Designing a minibinder against the quinol monooxygenase YgiN

The target is YgiN, a quinol monooxygenase from Propionivibrio, and the sequence used may be a single domain of it.

Target sequence: MIYVLARARVRPGCMPLALDCYRQLVPQVLAAEPGCLAYEPTADLDQGLANQEHAPDEILVVEQWRSLDDFHRHLQMPHCLAFRQQIKPYLSAGITVRILQGRLLPCHFPEESHASG

Starting binder, 67 residues: MPLTREERRAAARIRRLAREYGFSEEEISFFIESLRVRVREMGLSVEEAERLIMYGIGVMYEIRRRQ

Co-folded model of the target and the binder:
């Protein structure tokens, strides 16, 4: 189980165009890539927290993949290659990724926490 | 895990469209496995999963045709 955060930094005024590229991509990923368990483009939701990071011109895709091999295959799929060319004019920088693995397995938690009311 | 009756009917419609659009049998097998994943691991209804996959197939077809 692999989590990925893919960050697209969007040029001023291009957010609708960049989102449209993702609107076309997401159905193709979900139809053609059974190894994809989640693929959701997101944007900032500012709540005014003192420790909240702000990235108002970014689309962050929250992804989950069955395996690292499925994610690597995704990067080579024709629809992903086409997407990268399509979105490029609307981005201020290249897309960056964080590839993440869970570190807390369920078997390592105490069986049950007894919280009294 | 075998497909349910409802899933088999949806899969048949997906296979028919994908073959009509000229997708390979390997690609079609990925579409059918994706149907299973959307229903069983993402919690979509069979109808919702079929619509999602049919829409994605249509987008892929349109892009191929224009190239």
């Amino acid at each position: 189980m692999i989590y990925v955060l893919a960050r697209a930094r969007v040029r001023p005024g291009c957010m609708p165009l960049a989102l449209d590229c993702y609107r076309q991509l997401v159905p193709q990923v979900l139809a053609a890539e059974p190894g994809c368990l989640a693929y959701e483009p997101t944007a900032d939701l500012d709540q005014g927290l003192a420790n909240q990071e702000h990235a108002p011109d970014e689309i962050l895709v929250v992804e989950q993949w069955r395996s690292l091999d499925d994610f690597h295959r995704h990067l080579q799929m024709p629809h992903c290659l086409a997407f990268r060319q399509q979105i490029k004019p609307y981005l201020s920088a290249g897309i960056t990724v964080r590839i993440l693995q869970g570190r807390l397995l369920p078997c390592h938690f105490p069986e049950e926490s007894h919280a009294s009311g | 895990m075998p497909l349910t009756r409802e899933e088999r009917r949806a899969a048949a419609r997906i296979r028919r469209l994908a073959r009509e659009y000229g997708f390979s049998e390997e690609e079609i097998s990925f579409f059918i496995e994706s149907l299973r994943v959307r229903v069983r691991e993402m919690g979509l209804s069979v109808e919702e999963a079929e619509r999602l996959i049919m829409y994605g197939i249509g987008v892929m077809y349109e892009i191929r045709r224009r190239q």

The target's site comprises helical residues Q24 and P27 through A32, loop residues E33, P34, C36 and R66, and strand residue L37. The binder faces it with helix 2, including positions 30 to 42, and helix 3, including positions 51 to 60. All structures and effects here are model-based predictions, untested by experiment.

Each candidate is compared with the reference, the best design so far. Residues are the binder's unless marked as the target's.

Is there any binding penalty from F30N, M42L, Y55F and M60F?

Result: None is predicted, and no bonus either, so the starting design remains the reference. N30 largely gives up packing on target P34, while L42 settles against target L37 and F60 additionally reaches target H79. F55 keeps tyrosine's contact with target P27. Gains and losses may cancel.

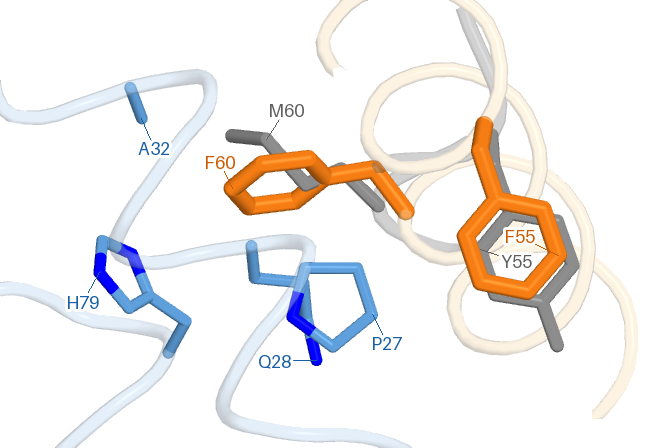
M60F and Y55F with target P27, Q28, A32 and H79; close-ups show old side chains gray, new ones orange and target residues blue. Here and below, any dashes link polar atoms that lie close in one sampled model; the discussion ignores those that don't recur across predictions.

Relative to the reference, does I53V with G56A, I57V and M60L give a tighter or a looser binder?

Result: Far looser in the prediction, with no reliable docked arrangement. I53 rested on target A31, and M60 on target Q28 and A32. Shortening these side chains may weaken packing, while alanine may crowd the spot where G56 skims the target helix.

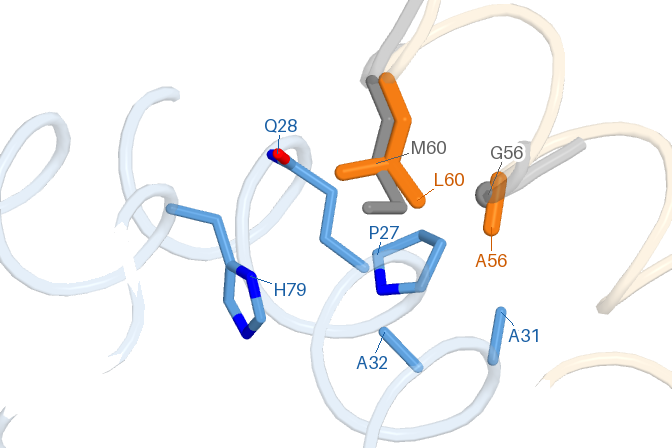
M60L and G56A with target P27, Q28, A31, A32 and H79.

Are E20R and Y55H likely to be harmful to binding?

Result: No, likely beneficial, and this candidate becomes the reference. H55 offers target P27 a smaller, more polar ring, and E41 now packs against target L37. Position 20, in helix 1, reverses charge without steadily touching the target. Neither substitution can be credited alone.

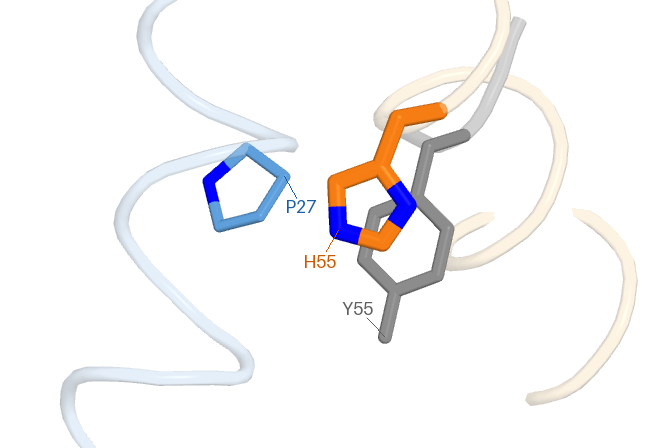
Y55H with target P27.

Is there any binding penalty from F31Y, E33Q, L52K and I57L?

Result: Yes, a large predicted penalty, with no dependable binding mode. F31 covered target A31 and A32, and L52 lay against target L30, both nonpolar contacts that may tolerate a hydroxyl or charge poorly. Glutamine also cannot reproduce the salt bridge E33 makes to target R66 in this reference.

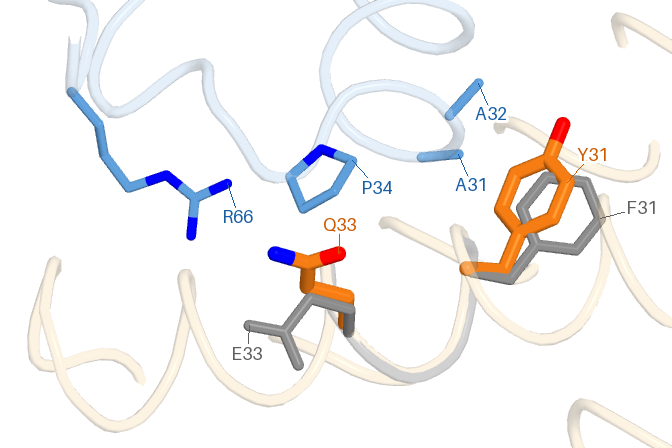
F31Y and E33Q, laid onto the earlier design's pose, with target A31, A32, P34 and R66.

Do E33S, R38M, E41A and I53A make a tighter or a looser binder?

Result: Much looser, as modelled, and the placement becomes uncertain. R38 donated hydrogen bonds to the backbone of target L30, E33 and C36, which methionine's side chain cannot do. The other substitutions trim side chains that met target P34, R66, L37 and A31.

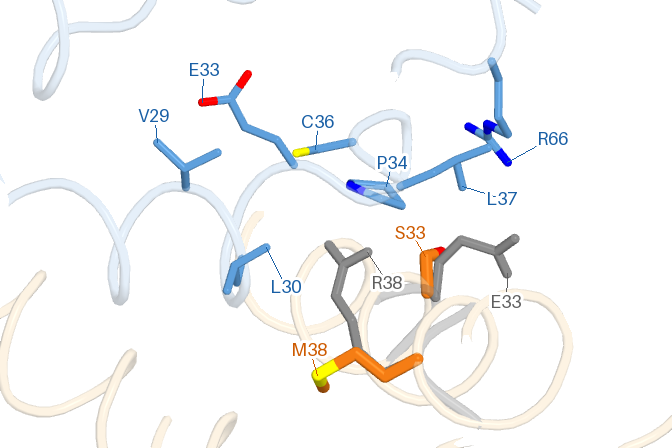
R38M and E33S, laid onto the earlier design's pose, with target V29, L30, E33, P34, C36, L37 and R66.

Are F31L, E33V, V37Y and R38L likely to harm binding?

Result: Yes, likely very harmful; no convincing complex emerges. Nonpolar residues replace both the salt-bridging E33 and the hydrogen-bonding R38. Tyrosine may also be too bulky where V37 met target P34.

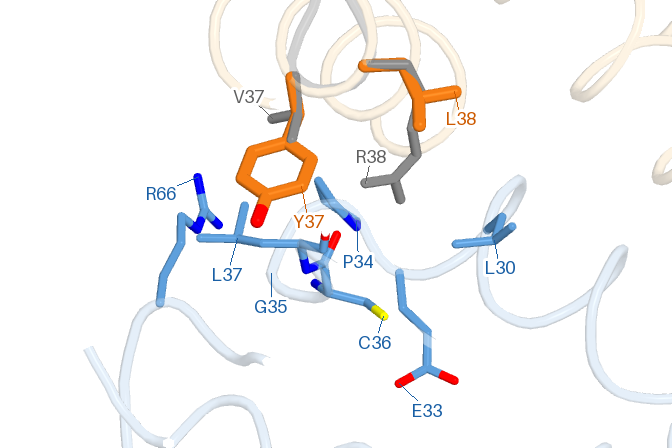
R38L and V37Y, laid onto the earlier design's pose, with target L30, E33, P34, G35, C36, L37 and R66.

Is there any binding penalty from F30L, E33K, I57V and V59L?

Result: Yes, a steep one is predicted, and the binder finds no settled position. Lysine puts a positive charge where glutamate paired with target R66, so repulsion is plausible. F30's contact with target P34 and V59's with target P27 and Q28 are also at stake.

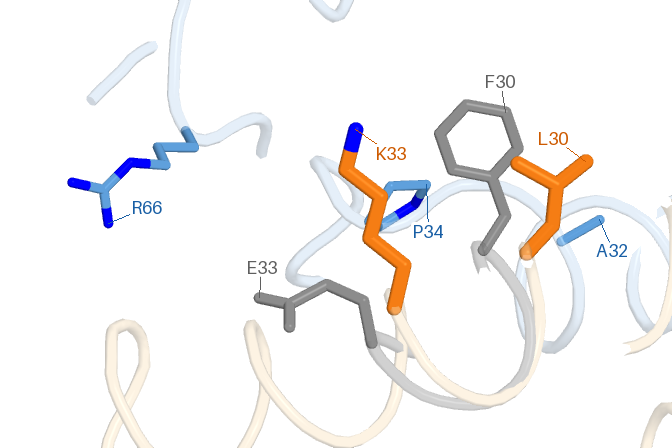
F30L and E33K with target A32, P34 and R66.

Is the variant with E41I and M42F a tighter or a looser binder?

Result: Looser, by prediction. F42 extends methionine's packing from target L37 to L30, but I41 only grazes target L37, where glutamate had packed. A more hydrophobic pair need not fit better.

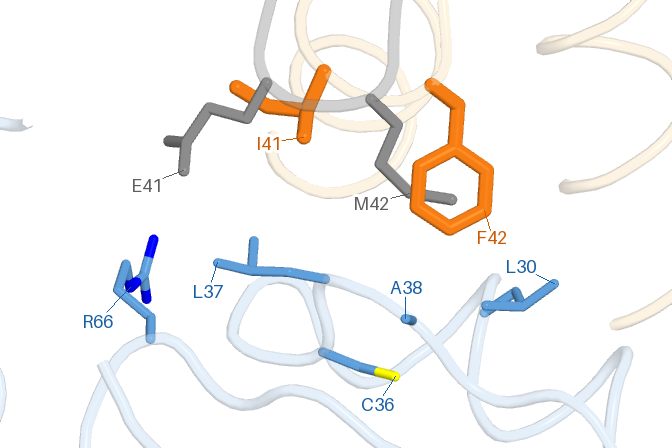
M42F and E41I with target L30, C36, L37, A38 and R66.

Are E41R and G56D likely to be harmful to binding?

Result: Yes, likely severely so, leaving no trustworthy pose. G56 lay close to target P27, Q28 and A31, where aspartate adds bulk and charge. Together with the earlier G56A candidate, this suggests little spare room, although R41 near target R66 could also contribute.

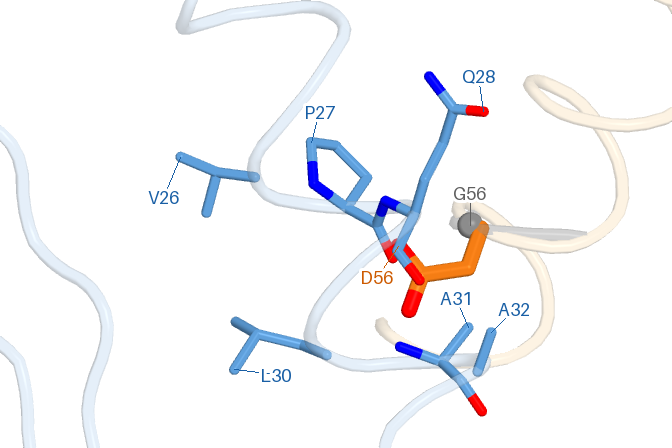
G56D, laid onto the earlier design's pose, with target V26, P27, Q28, L30, A31 and A32.

Is there any binding penalty from F31Y and H55L?

Result: Yes, a heavy computed penalty, with docking left unresolved. Tyrosine again adds a hydroxyl to the ring that covered target A31 and A32, while leucine removes the ring against target P27. Either could be responsible.

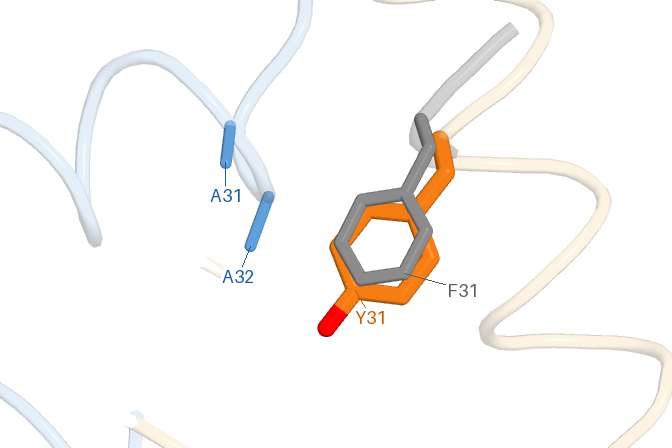
F31Y with target A31 and A32.

Do E33K and H55F give a tighter or a looser binder?

Result: Far looser in the model, which cannot place it reliably. Phenylalanine at 55 packed on target P27 in the first candidate, so suspicion falls more on the charge reversal facing target R66.

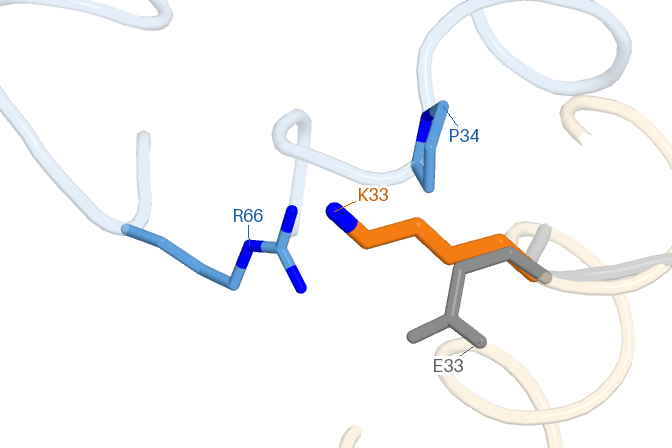
E33K, laid onto the earlier design's pose, with target P34 and R66.

Are R38A and V59A likely to harm binding?

Result: Yes, likely very harmful, and no clear binding mode remains. Alanine can neither reach the target backbone as R38 did nor match V59's coverage of target P27 and Q28.

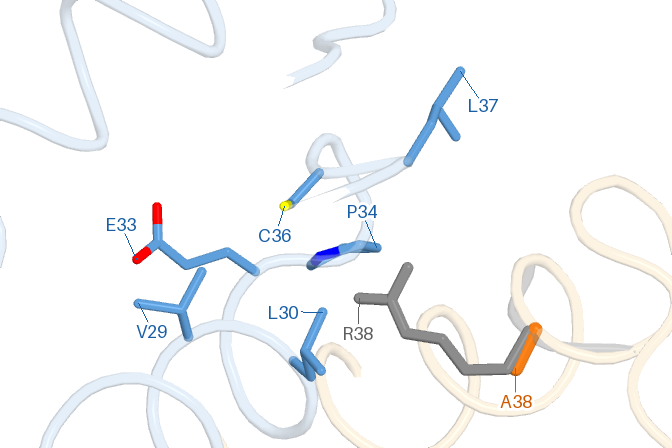
R38A, laid onto the earlier design's pose, with target V29, L30, E33, P34, C36 and L37.

Is there any binding penalty from F30Y and R38E?

Result: Yes, a large one is expected. Y30 still packs on target P34, but E38 loses arginine's hydrogen bonds and merely brushes target L30 and A31. L52 also leaves target L30. This points toward position 38: backbone carbonyls need a donor, and glutamate offers acceptors.

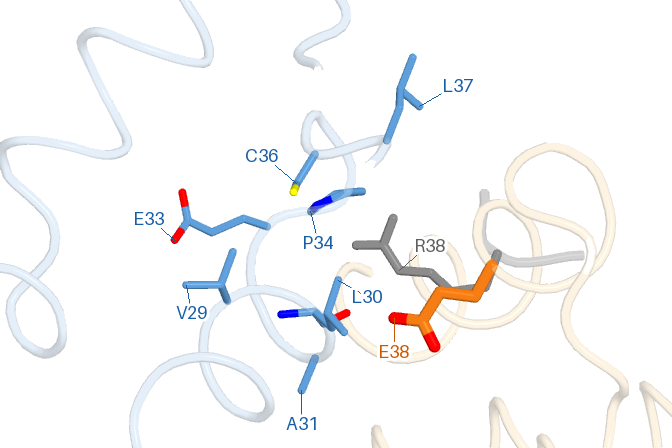
R38E with target V29, L30, A31, E33, P34, C36 and L37.

Do F31W, S34N, I57M and V59H make a tighter or a looser binder?

Result: Much looser, the model predicts, with no credible docking. Larger side chains arrive along the target helix, possibly crowding it. Asparagine may also disrupt the short-reach hydrogen bond from S34 to the backbone of target A31.

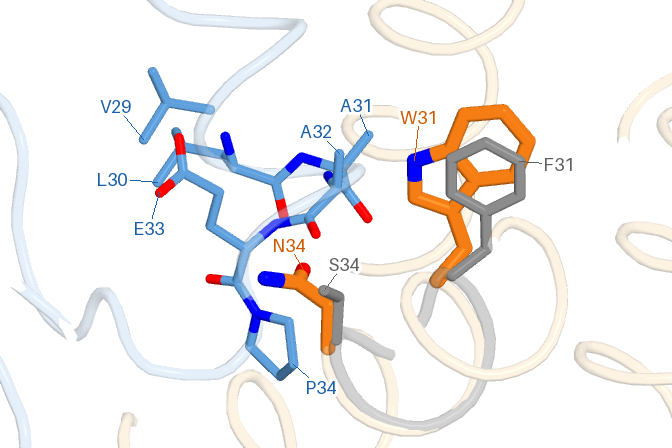
S34N and F31W, laid onto the earlier design's pose, with target V29, L30, A31, A32, E33 and P34.

Are F30W, E33V, R38F and L52I likely to be harmful to binding?

Result: Yes, likely highly harmful, with the complex poorly defined. Phenylalanine cannot supply R38's hydrogen bonds, nor valine E33's salt bridge. The side chains that met target P34 and L30 change shape too.

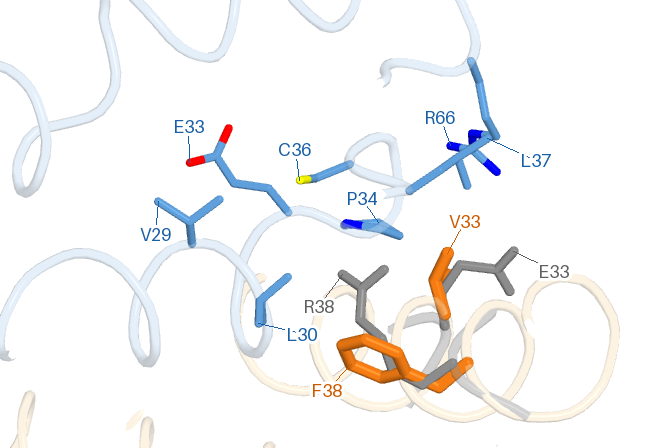
R38F and E33V, laid onto the earlier design's pose, with target V29, L30, E33, P34, C36, L37 and R66.

Is there any binding penalty from F30G, M42L, R51E and I57V?

Result: None; the prediction is a bonus, and this candidate becomes the reference. G30 gives up most of the contact with target P34, so a ring there appears dispensable. L42 keeps packing on target L37, V57 still skims target A31, and position 51 remains without steady contact. R38 loses its bond to target E33, and E41 its packing on target L37. The contacts do not explain the gain.

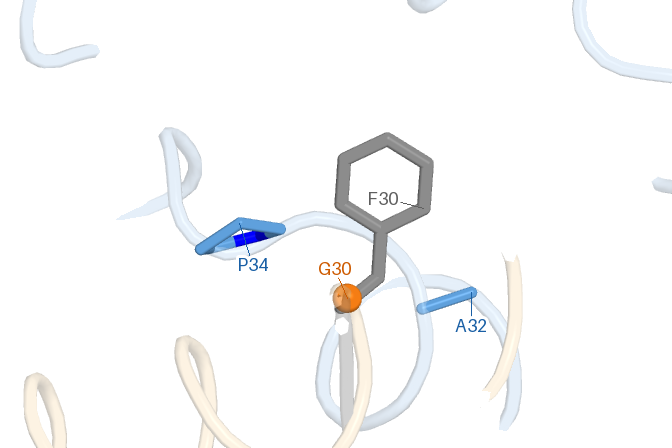
F30G with target A32 and P34.

Is the variant with V59T and M60A a tighter or a looser binder?

Result: Looser, as computed. T59 keeps target Q28 and adds Q24, but A60 no longer reaches target A32, and S34 loses its packing on target P34. Methionine's length may help seat this end of helix 3.

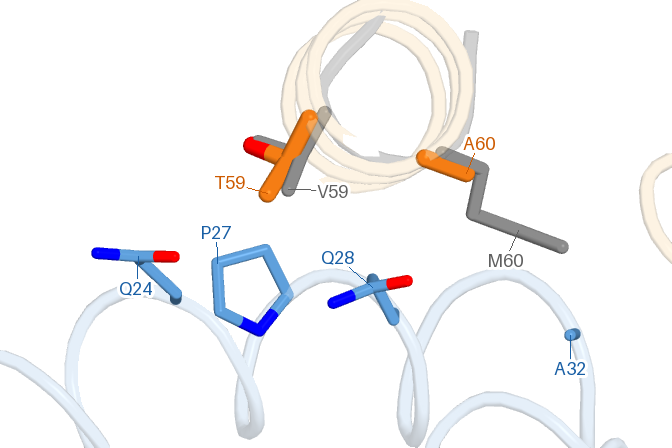
V59T and M60A with target Q24, P27, Q28 and A32.

Are L42M and L52Y likely to harm binding?

Result: Yes, likely very harmful. M42 and Y52 still pack on target L37 and L30 respectively, and R38 regains its bond to target E33, so the contacts leave the drop unexplained. Since earlier references carried M42, the bulkier tyrosine is the likelier cause.

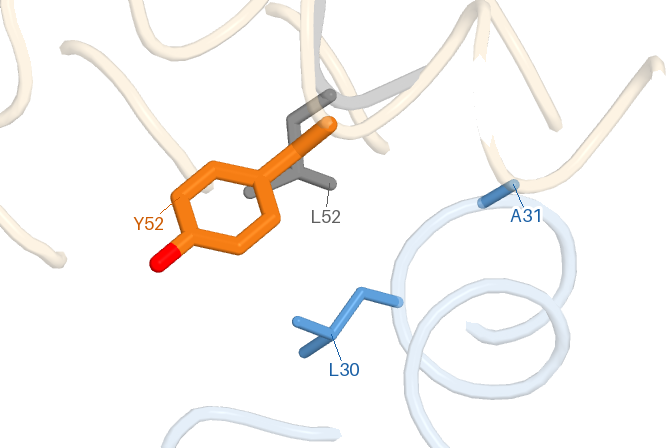
L52Y with target L30 and A31.

The best design overall carries E20R, F30G, M42L, R51E, Y55H and I57V. It is predicted to bind better than the start, with a confidently modelled interface.

Final sequence: MPLTREERRAAARIRRLARRYGFSEEEISGFIESLRVRVRELGLSVEEAEELIMHGVGVMYEIRRRQ

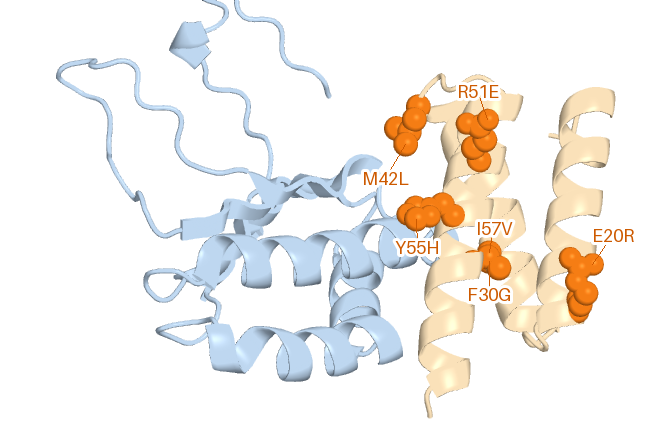
The whole final complex, target pale blue and binder pale orange, with side chains that differ from the start as orange spheres.

What does this target want? Every candidate combines substitutions, so individual preferences are inferences. On helix 2, the predictions favor arginine at 38, donating hydrogen bonds to the backbone of target L30 and C36, and a small serine at 34, bonding to target A31. They favor phenylalanine at 31 over target A31 and A32, glutamate at 33 and valine at 37 against target P34, and leucine at 42 on target L37. Position 30 can do without a large side chain.

On helix 3, they favor aliphatic L52 and I53 against target L30 and A31, a ring such as histidine at 55 on target P27, and V59 with a long M60 over target Q28 and A32. They weigh against replacing R38 or F31, putting positive charge near target R66, adding a side chain at G56, introducing bulk or charge at 52, and trimming the residues that pack along the target helix.